# Side-chain preferences of a minibinder against a *Kiloniella* Rap1a domain protein

The starting design is a helical minibinder of 65 residues, modelled against a Rap1a immunity protein domain-containing protein from *Kiloniella*.

Target: MIKKFVIIVTFMLLGTSYSSAFPTQGDLIYDTCKSGKQVAERVYLKDELLTMPGNFLAAKKGIYCAGYIMAAEDDLREKGIICLPPHSSKASINAVIDYFEKHPELQKENARVAVDAAIKAKFPCP

Starting design: QNLEEMDNASGIEVFMISEMAEEKIKKDPKKRKELSKLIIKMYEESKTEKDLIELGKELVEKFIL

This is the structural model for those sequences.
């Protein structure tokens, strides 16, 4: 899906700021996390899930969203910005989706800026 | 869950296994970091559902078993 995008990003590799968490826009994270939520909801229909191989892209997006949110959550926790003990990322994923729906302008922002705002809004320290 | 079951898995089941892995290791900061790296690798390197399933075996091996 983003192979052409990766090739274009080759110029950015010259800057040596290359990382696996390379900044994406908020719309990409929003789409990714929505896809993961849709997959989770469809798992309730167990037999349908097992027989629908066309769900590959949705599964990839859901897996990526979980990893991205987990890393963001851990960073915020380590910095003392949120007060939430380590847990599955599901609550943070839901918080991100909800926040983007209330603040659609965040879809044009750097993904970590938008995600951090969403998680901080949901799980502030007392 | 064992590696033999992964041969018959779908991409959706790999997603569910990734959630199981996260829940199992949720209190271990080192393993959480290792899991997030594997998940990014799974996203970037899987071009087919088979690729995703093969990478998912690493999830089971490292975080479930």
């Amino acid at each position: 899906m983003i192979k052409k995008f990766v090739i274009i990003v080759t110029f950015m590799l010259l800057g040596t700021s290359y990382s696996s968490a390379f900044p994406t826009q908020g719309d990409l994270i929003y789409d990714t996390c929505k896809s993961g939520k849709q997959v989770a909801e469809r798992v309730y229909l167990k037999d349908e899930l097992l027989t629908m191989p066309g769900n590959f892209l949705a599964a990839k997006k859901g897996i990526y969203c979980a990893g991205y949110i987990m890393a963001a959550e851990d960073d915020l926790r380590e910095k003392g910005i949120i007060c939430l003990p380590p847990h599955s990322s599901k609550a943070s994923i839901n918080a991100v989706i909800d926040y983007f729906e209330k603040h659609p302008e965040l879809q044009k922002e750097n993904a970590r800026v938008a995600v951090d705002a969403a998680i901080k809004a949901k799980f502030p320290c007392p | 869950q064992n590696l033999e079951e992964m041969d018959n898995a779908s991409g959706i089941e790999v997603f569910m296994i990734s959630e199981m892995a996260e829940e199992k290791i949720k209190k271990d900061p080192k393993k959480r970091k290792e899991l997030s790296k594997l998940i990014i690798k799974m996203y970037e390197e899987s071009k087919t559902e088979k690729d995703l399933i093969e990478l998912g075996k690493e999830l089971v091996e490292k975080f479930i078993l």

The binder's second helix runs from target V39 and A59 toward target S89. Its third lies along the target helix bearing I63, G67 and M70, and its fourth covers target F56. All structures and binding effects described here are computed, not measured. Each step is compared with the reference, the best design up to that point.

## Around target F56 and the central helix

The first step, K47->N, alters a binder loop residue that only grazes target F56. It is predicted to be neutral, and the reference stands. Asparagine grazes the same ring, suggesting that little depends on this side chain, although binder I12 loses touch with target A59.

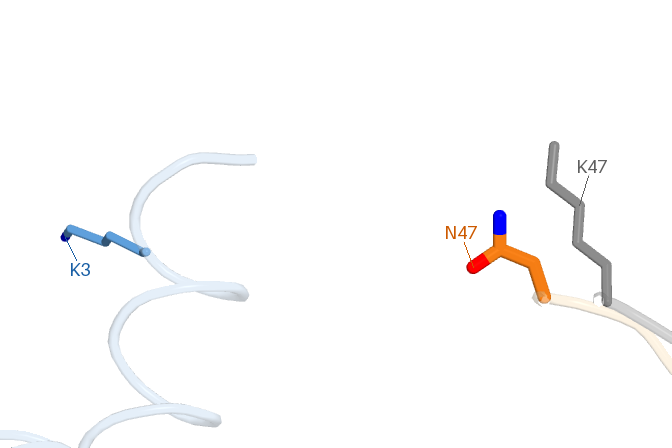
K47->N beside target K3, with the old side chain gray, the new one orange and the target blue, as in the other close-ups. These views use one predicted model apiece and draw its polar contacts as dashes; only those that persist from model to model count as bonds in the text.

F15->I replaces a binder ring nestled among target G36, V39, A40, A59, G62 and I63. The mutation is expected to reduce affinity and is not kept. No reliable pose emerges. Glycines and alanines leave a shallow hollow, which a flat ring probably fills better than a shorter, branched side chain.

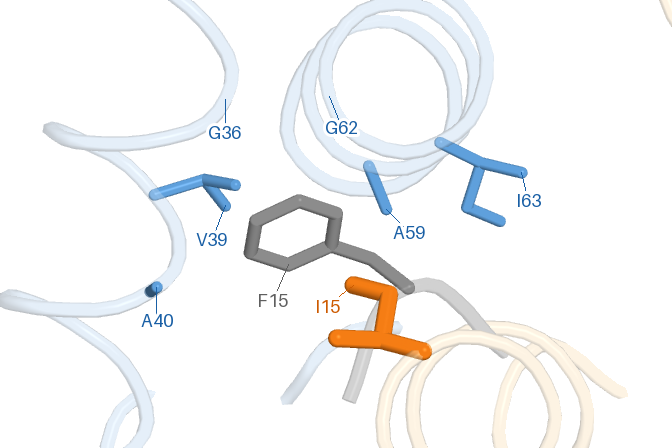
F15->I among target G36, V39, A40, A59, G62 and I63.

Next comes E22->G + Y43->F + L52->K. Binder E22 lies against target M70 and S88 and hydrogen-bonds to target S89; binder Y43 rests on target K60 and Y64, and binder L52 on target F56 and I63. The combination is computed to be unfavorable and is dropped. Its placement is uncertain, and a lost carboxylate, a lost hydroxyl or a charge on a hydrophobic patch could each be responsible.

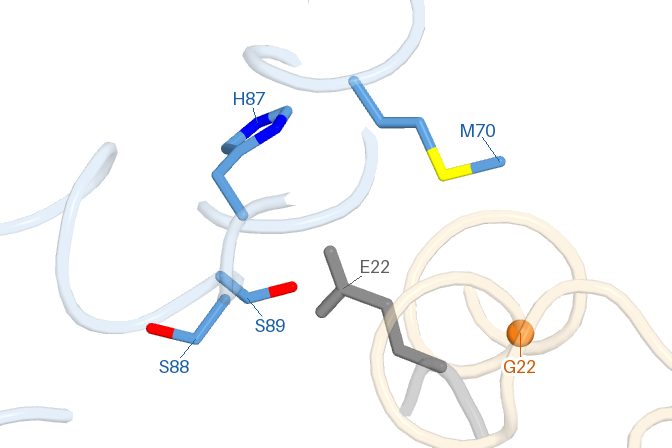
E22->G near target M70, H87, S88 and S89.

E49->F changes a fourth-helix residue that leans on target F56. It is predicted to diminish binding, so glutamate stays. With no dependable pose, the cause is unclear, but an aromatic neighbor on the target does not guarantee useful stacking.

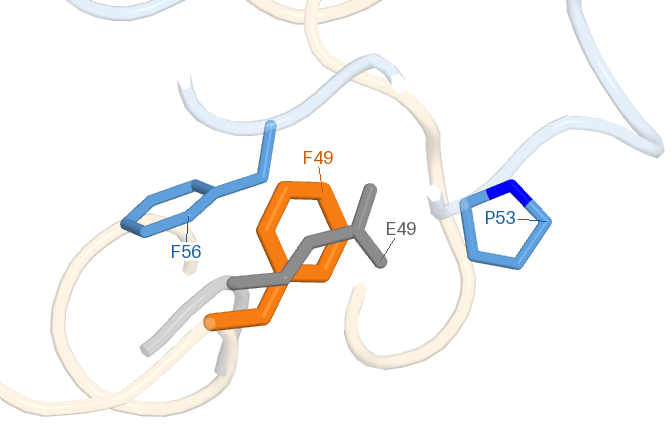
E49->F laid onto the reference pose, near target P53 and F56.

In K26->G + L35->R + Y43->W, the original binder residues touch target H87, M70 and the K60/Y64 pair, respectively. The set is predicted to be deleterious and is discarded. The complex cannot be modelled with confidence, and the effects of a looser loop, an added charge and a bulkier ring cannot be separated.

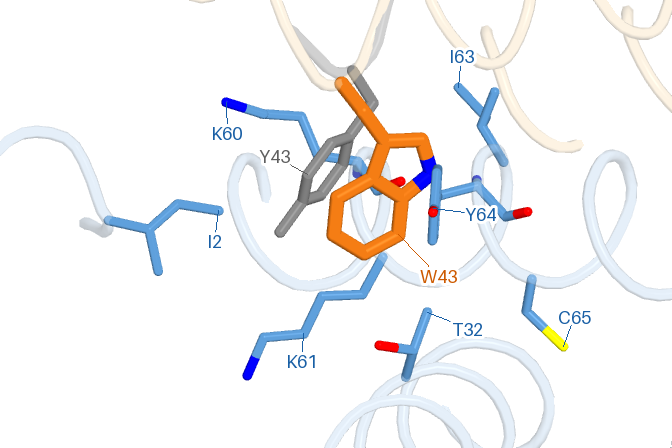
Y43->W laid onto the reference pose, with target residues including K60, K61, I63 and Y64.

## The polar end and the flanks

E22->Y changes only the binder glutamate that hydrogen-bonds to both backbone and side chain of target S89. Affinity is expected to fall, and the reference is retained. No trustworthy pose results; tyrosine presumably cannot reproduce the carboxylate's hydrogen bonds in the same space.

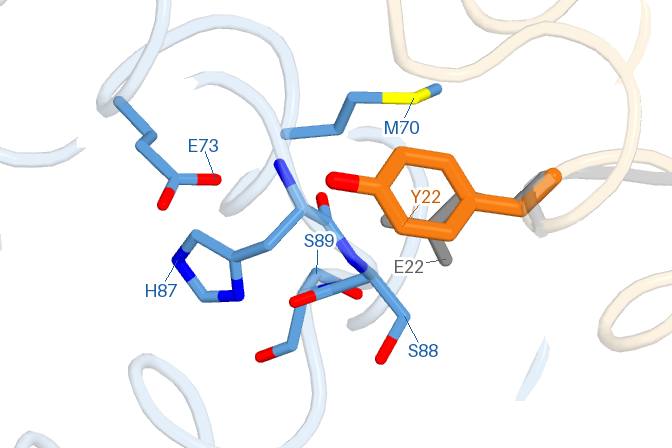
E22->Y laid onto the reference pose, near target M70, E73, H87, S88 and S89.

Binder E44, on the third helix, has no lasting contact with the target. E44->V is computed to make no appreciable difference and is not adopted. Valine also stays clear of the target, while the contact of binder I12 with target A59 lapses.

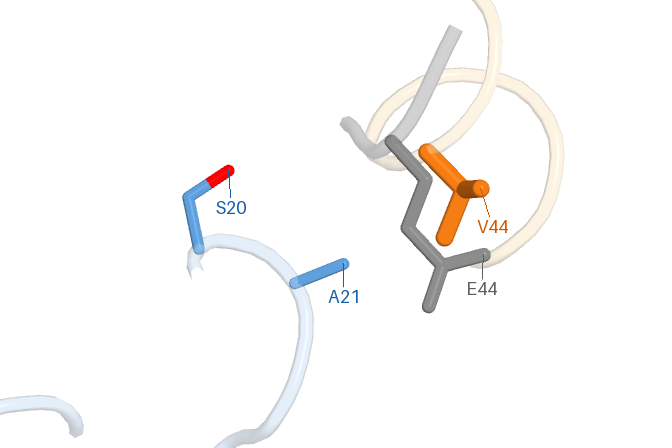
E44->V with target S20 and A21.

G11->A + I12->V + E13->T reworks the start of the second helix. Binder G11 skims target A59, binder I12 meets target V39, L49, N55 and A59, and binder E13 makes no stable contact. The trio is predicted to boost binding and becomes the reference. A11 now rests on target F56, V12 touches target V39 and L50, and T13 brushes target L49. Alanine may steady the helix while adding a contact, but no single mutation can be credited.

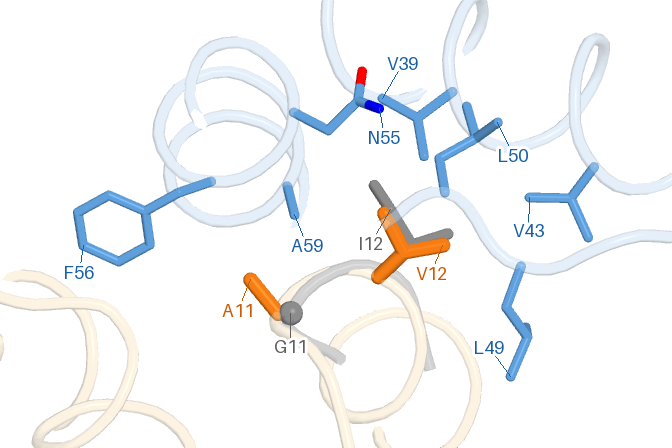
G11->A and I12->V with target residues including V39, L50, F56 and A59.

E19->K reverses a binder charge that pairs with target K90 in the starting design, but only skirts target A40 and Y44 in the reference. The predicted effect is neutral, and glutamate remains. Lysine lightly touches target A66, S89 and I93, and binder R32 gains a contact with target P86. The original salt bridge appears dispensable.

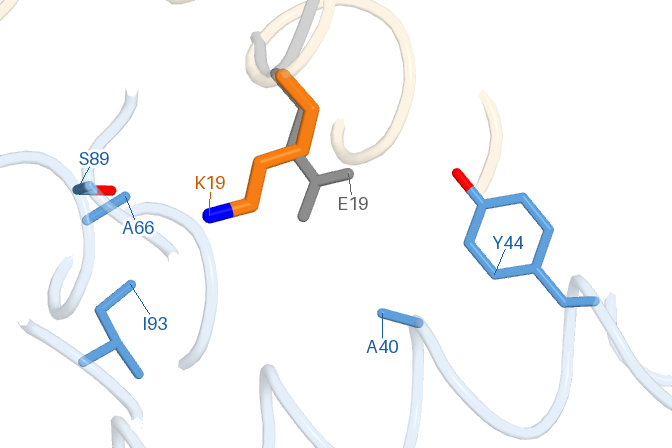
E19->K near target A40, Y44, A66, S89 and I93.

E44->K reverses another charge, at the third-helix position that does not reach the target. It is computed to be favorable and is carried forward. Lysine makes no steady contact either, so contacts do not explain the gain. Since valine was neutral, adding positive charge may matter more than removing negative charge.

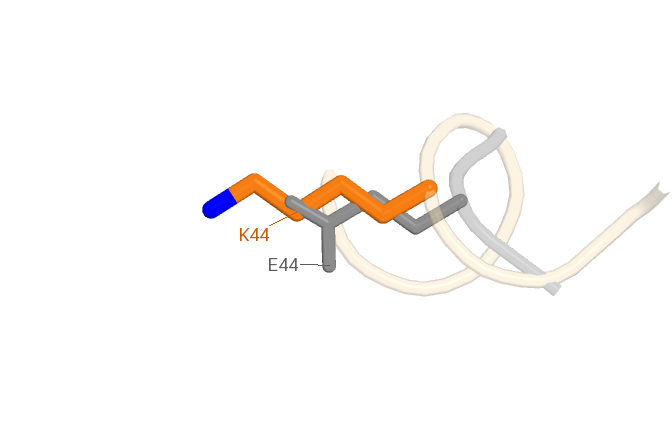
E44->K, with no target residue close enough to be drawn.

K26->T shortens the binder loop residue lying on target H87. The substitution is predicted to diminish binding and is set aside. Threonine touches target P86 as well as H87, and binder E23 forms a salt bridge with target K90, but binder S36 loses target G67 and M70. Gains at the rim may not repay looser central packing.

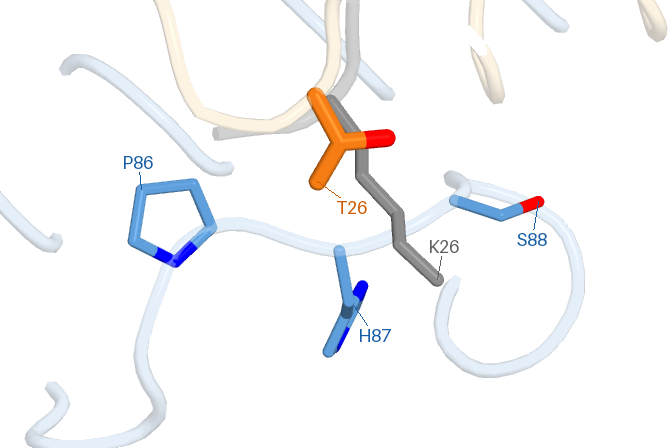
K26->T beside target P86, H87 and S88.

K44->A trims the newly introduced binder lysine, which has no regular target partner. This is expected to reduce affinity, so lysine stays. Alanine has no partner either, and binder I40 parts from target G67. The result fits an indirect benefit from lysine, perhaps electrostatic.

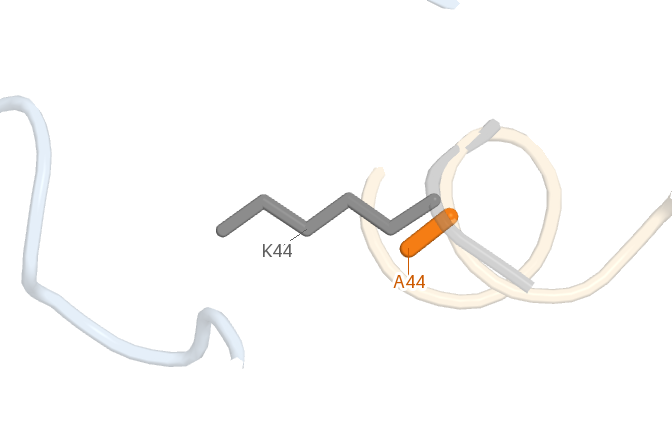
K44->A, with no target residue near enough to show.

N8->H + F15->E + R32->T spans three helices. Binder N8 has no persistent contact, and binder F15 fills its hollow. Binder R32 lies on target M70, forms salt bridges with target E73 and D74, and hydrogen-bonds to the backbone of target H87. The step is predicted to be strongly deleterious and is rejected. No credible pose remains. A carboxylate in the hydrophobic hollow and the loss of the salt bridges are both plausible causes.

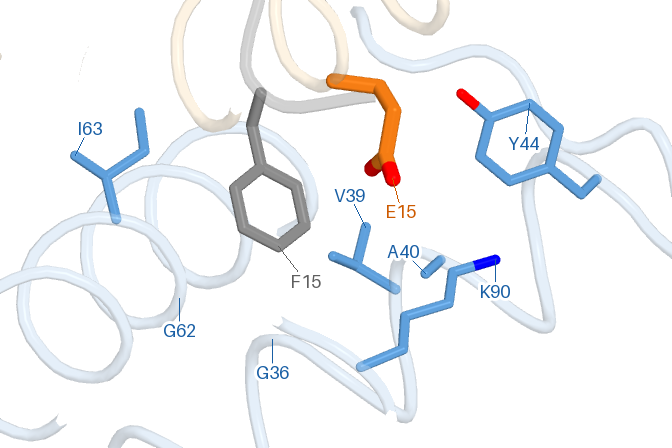
F15->E with target residues including G36, V39, A40, G62 and I63.

S10->E affects a binder loop residue in marginal contact with target L50 and T51. It is computed to be highly unfavorable, and serine is retained. The pose is unresolved, and such faint contacts do not explain the loss. Serine might help to cap the second helix.

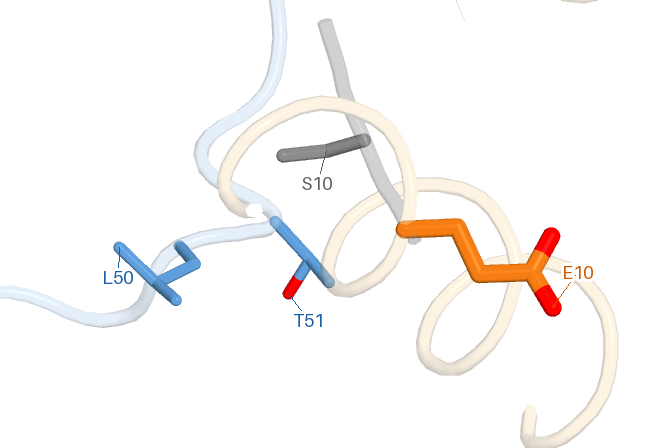
S10->E laid onto the reference pose, beside target L50 and T51.

## The helical face and its borders

I39->K puts a charged residue where the binder's third helix meets target I63 and G67. It is expected to enhance affinity greatly and gives the new reference. Lysine keeps both contacts and adds target A66 and M70, while binder M42 gains target I63 and binder S46 gains target F56. No salt bridge appears, so the benefit probably comes from the long, flexible hydrocarbon stem lying along the target helix.

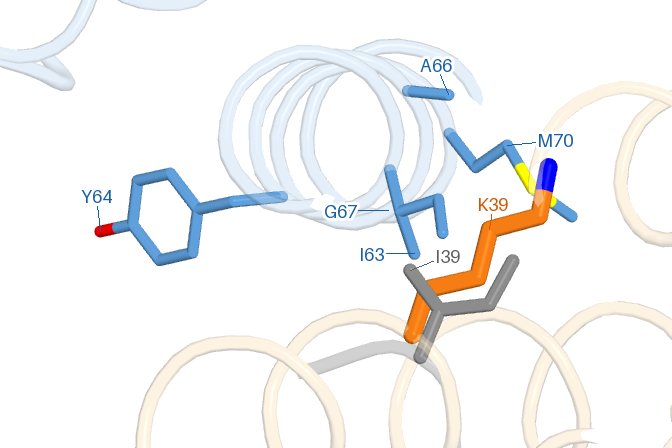
I39->K against target I63, Y64, A66, G67 and M70.

V14->M lengthens a binder side chain that just reaches target I63. Predicted binding is essentially unchanged, and valine stays. Methionine makes the same glancing contact, so its extra length seems to go unused.

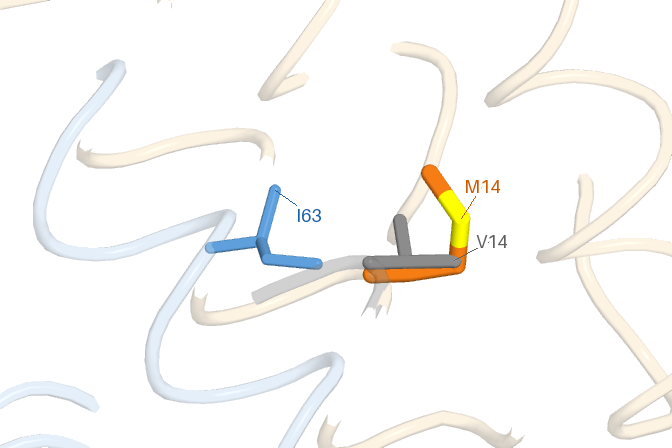
V14->M beside target I63.

E22->Q + R32->H + S36->T alters the binder's partner for target S89, its partner for target E73 and D74, and a serine resting on target G67 and M70. Together they are computed to be unfavorable and are not retained. Q22 no longer hydrogen-bonds to target S89, although binder E19 now does. H32 offers a hydrogen bond to target D74 in place of the salt bridges, T36 shifts to target A71, and binder L52 leaves target I63. A weakened polar network is a likely cause, though no mutation is isolated.

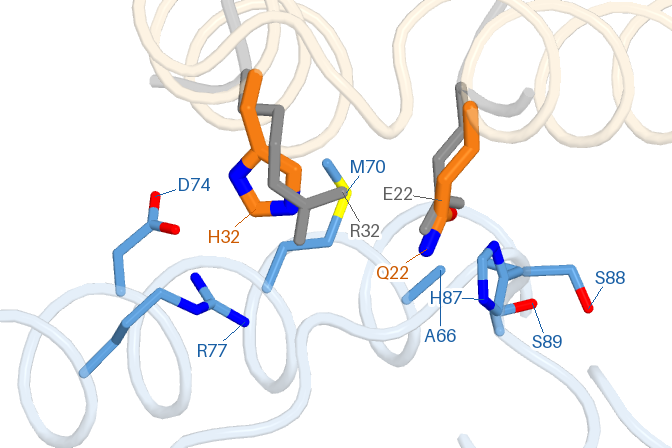
E22->Q and R32->H with target residues including M70, D74, H87 and S89.

E22->D + I40->V + L52->K changes the binder glutamate at target S89, an isoleucine on target Y64 and G67, and a leucine on target F56, K60 and I63. The set is predicted to diminish binding sharply and is abandoned. D22 loses the hydrogen bonds, V40 keeps its contacts, and K52 holds only target F56. Binder N8 gains hydrogen bonds to the target backbone, but binder F15, K39 and S46 each lose a contact. Aspartate may be too short and lysine too polar, though their shares are unknown.

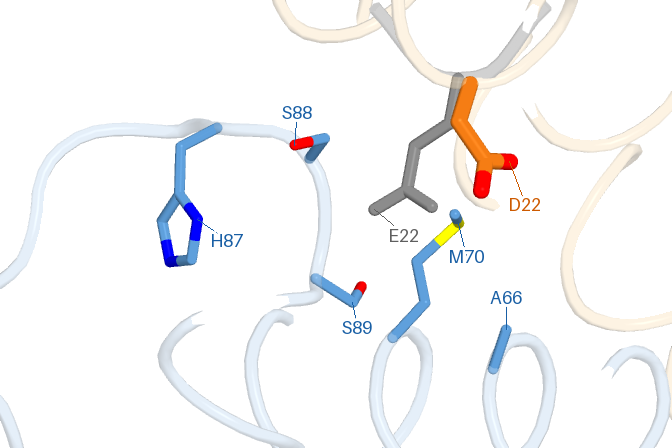
E22->D near target A66, M70, H87, S88 and S89.

## What the predictions favor

The best design carries G11->A + I12->V + E13->T + I39->K + E44->K. Its interface is modelled with confidence, and it is predicted to bind far better than the starting design.

Final design: QNLEEMDNASAVTVFMISEMAEEKIKKDPKKRKELSKLKIKMYKESKTEKDLIELGKELVEKFIL

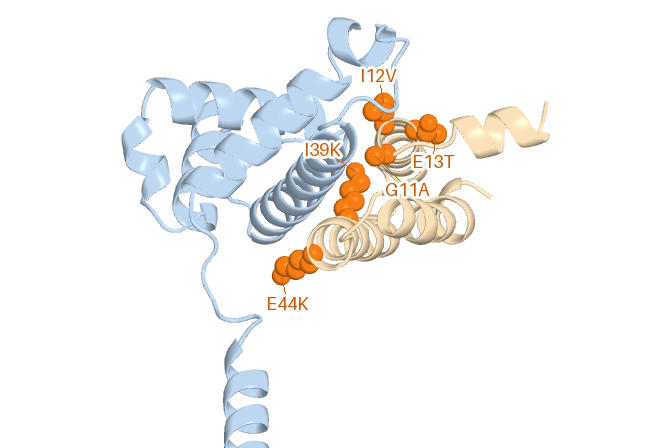
The final complex, with the target pale blue, the binder pale orange and the side chains that differ from the start as orange spheres.

The predictions favor an aromatic ring at binder position 15, in the hollow beside target G62, and a long lysine at 39, lying across target I63, A66, G67 and M70. At the polar end, they favor glutamate at binder position 22 for target S89 and lysine at 26 on target H87. Binder R32, paired with target E73 and D74, and binder L35, Y43 and L52 also look worth keeping, although they were changed only in combinations.

Away from the center, the models prefer the binder's A11, V12 and T13 as a group, along with S10, K44 and E49. Binder positions 14, 19 and 47 tolerate the substitutions tried. The changes to avoid are those that replace the ring at 15, alter the reach or charge of glutamate 22, enlarge serine 10 to glutamate, put phenylalanine at 49, or trade packing on the target's central helix for contacts at the rim.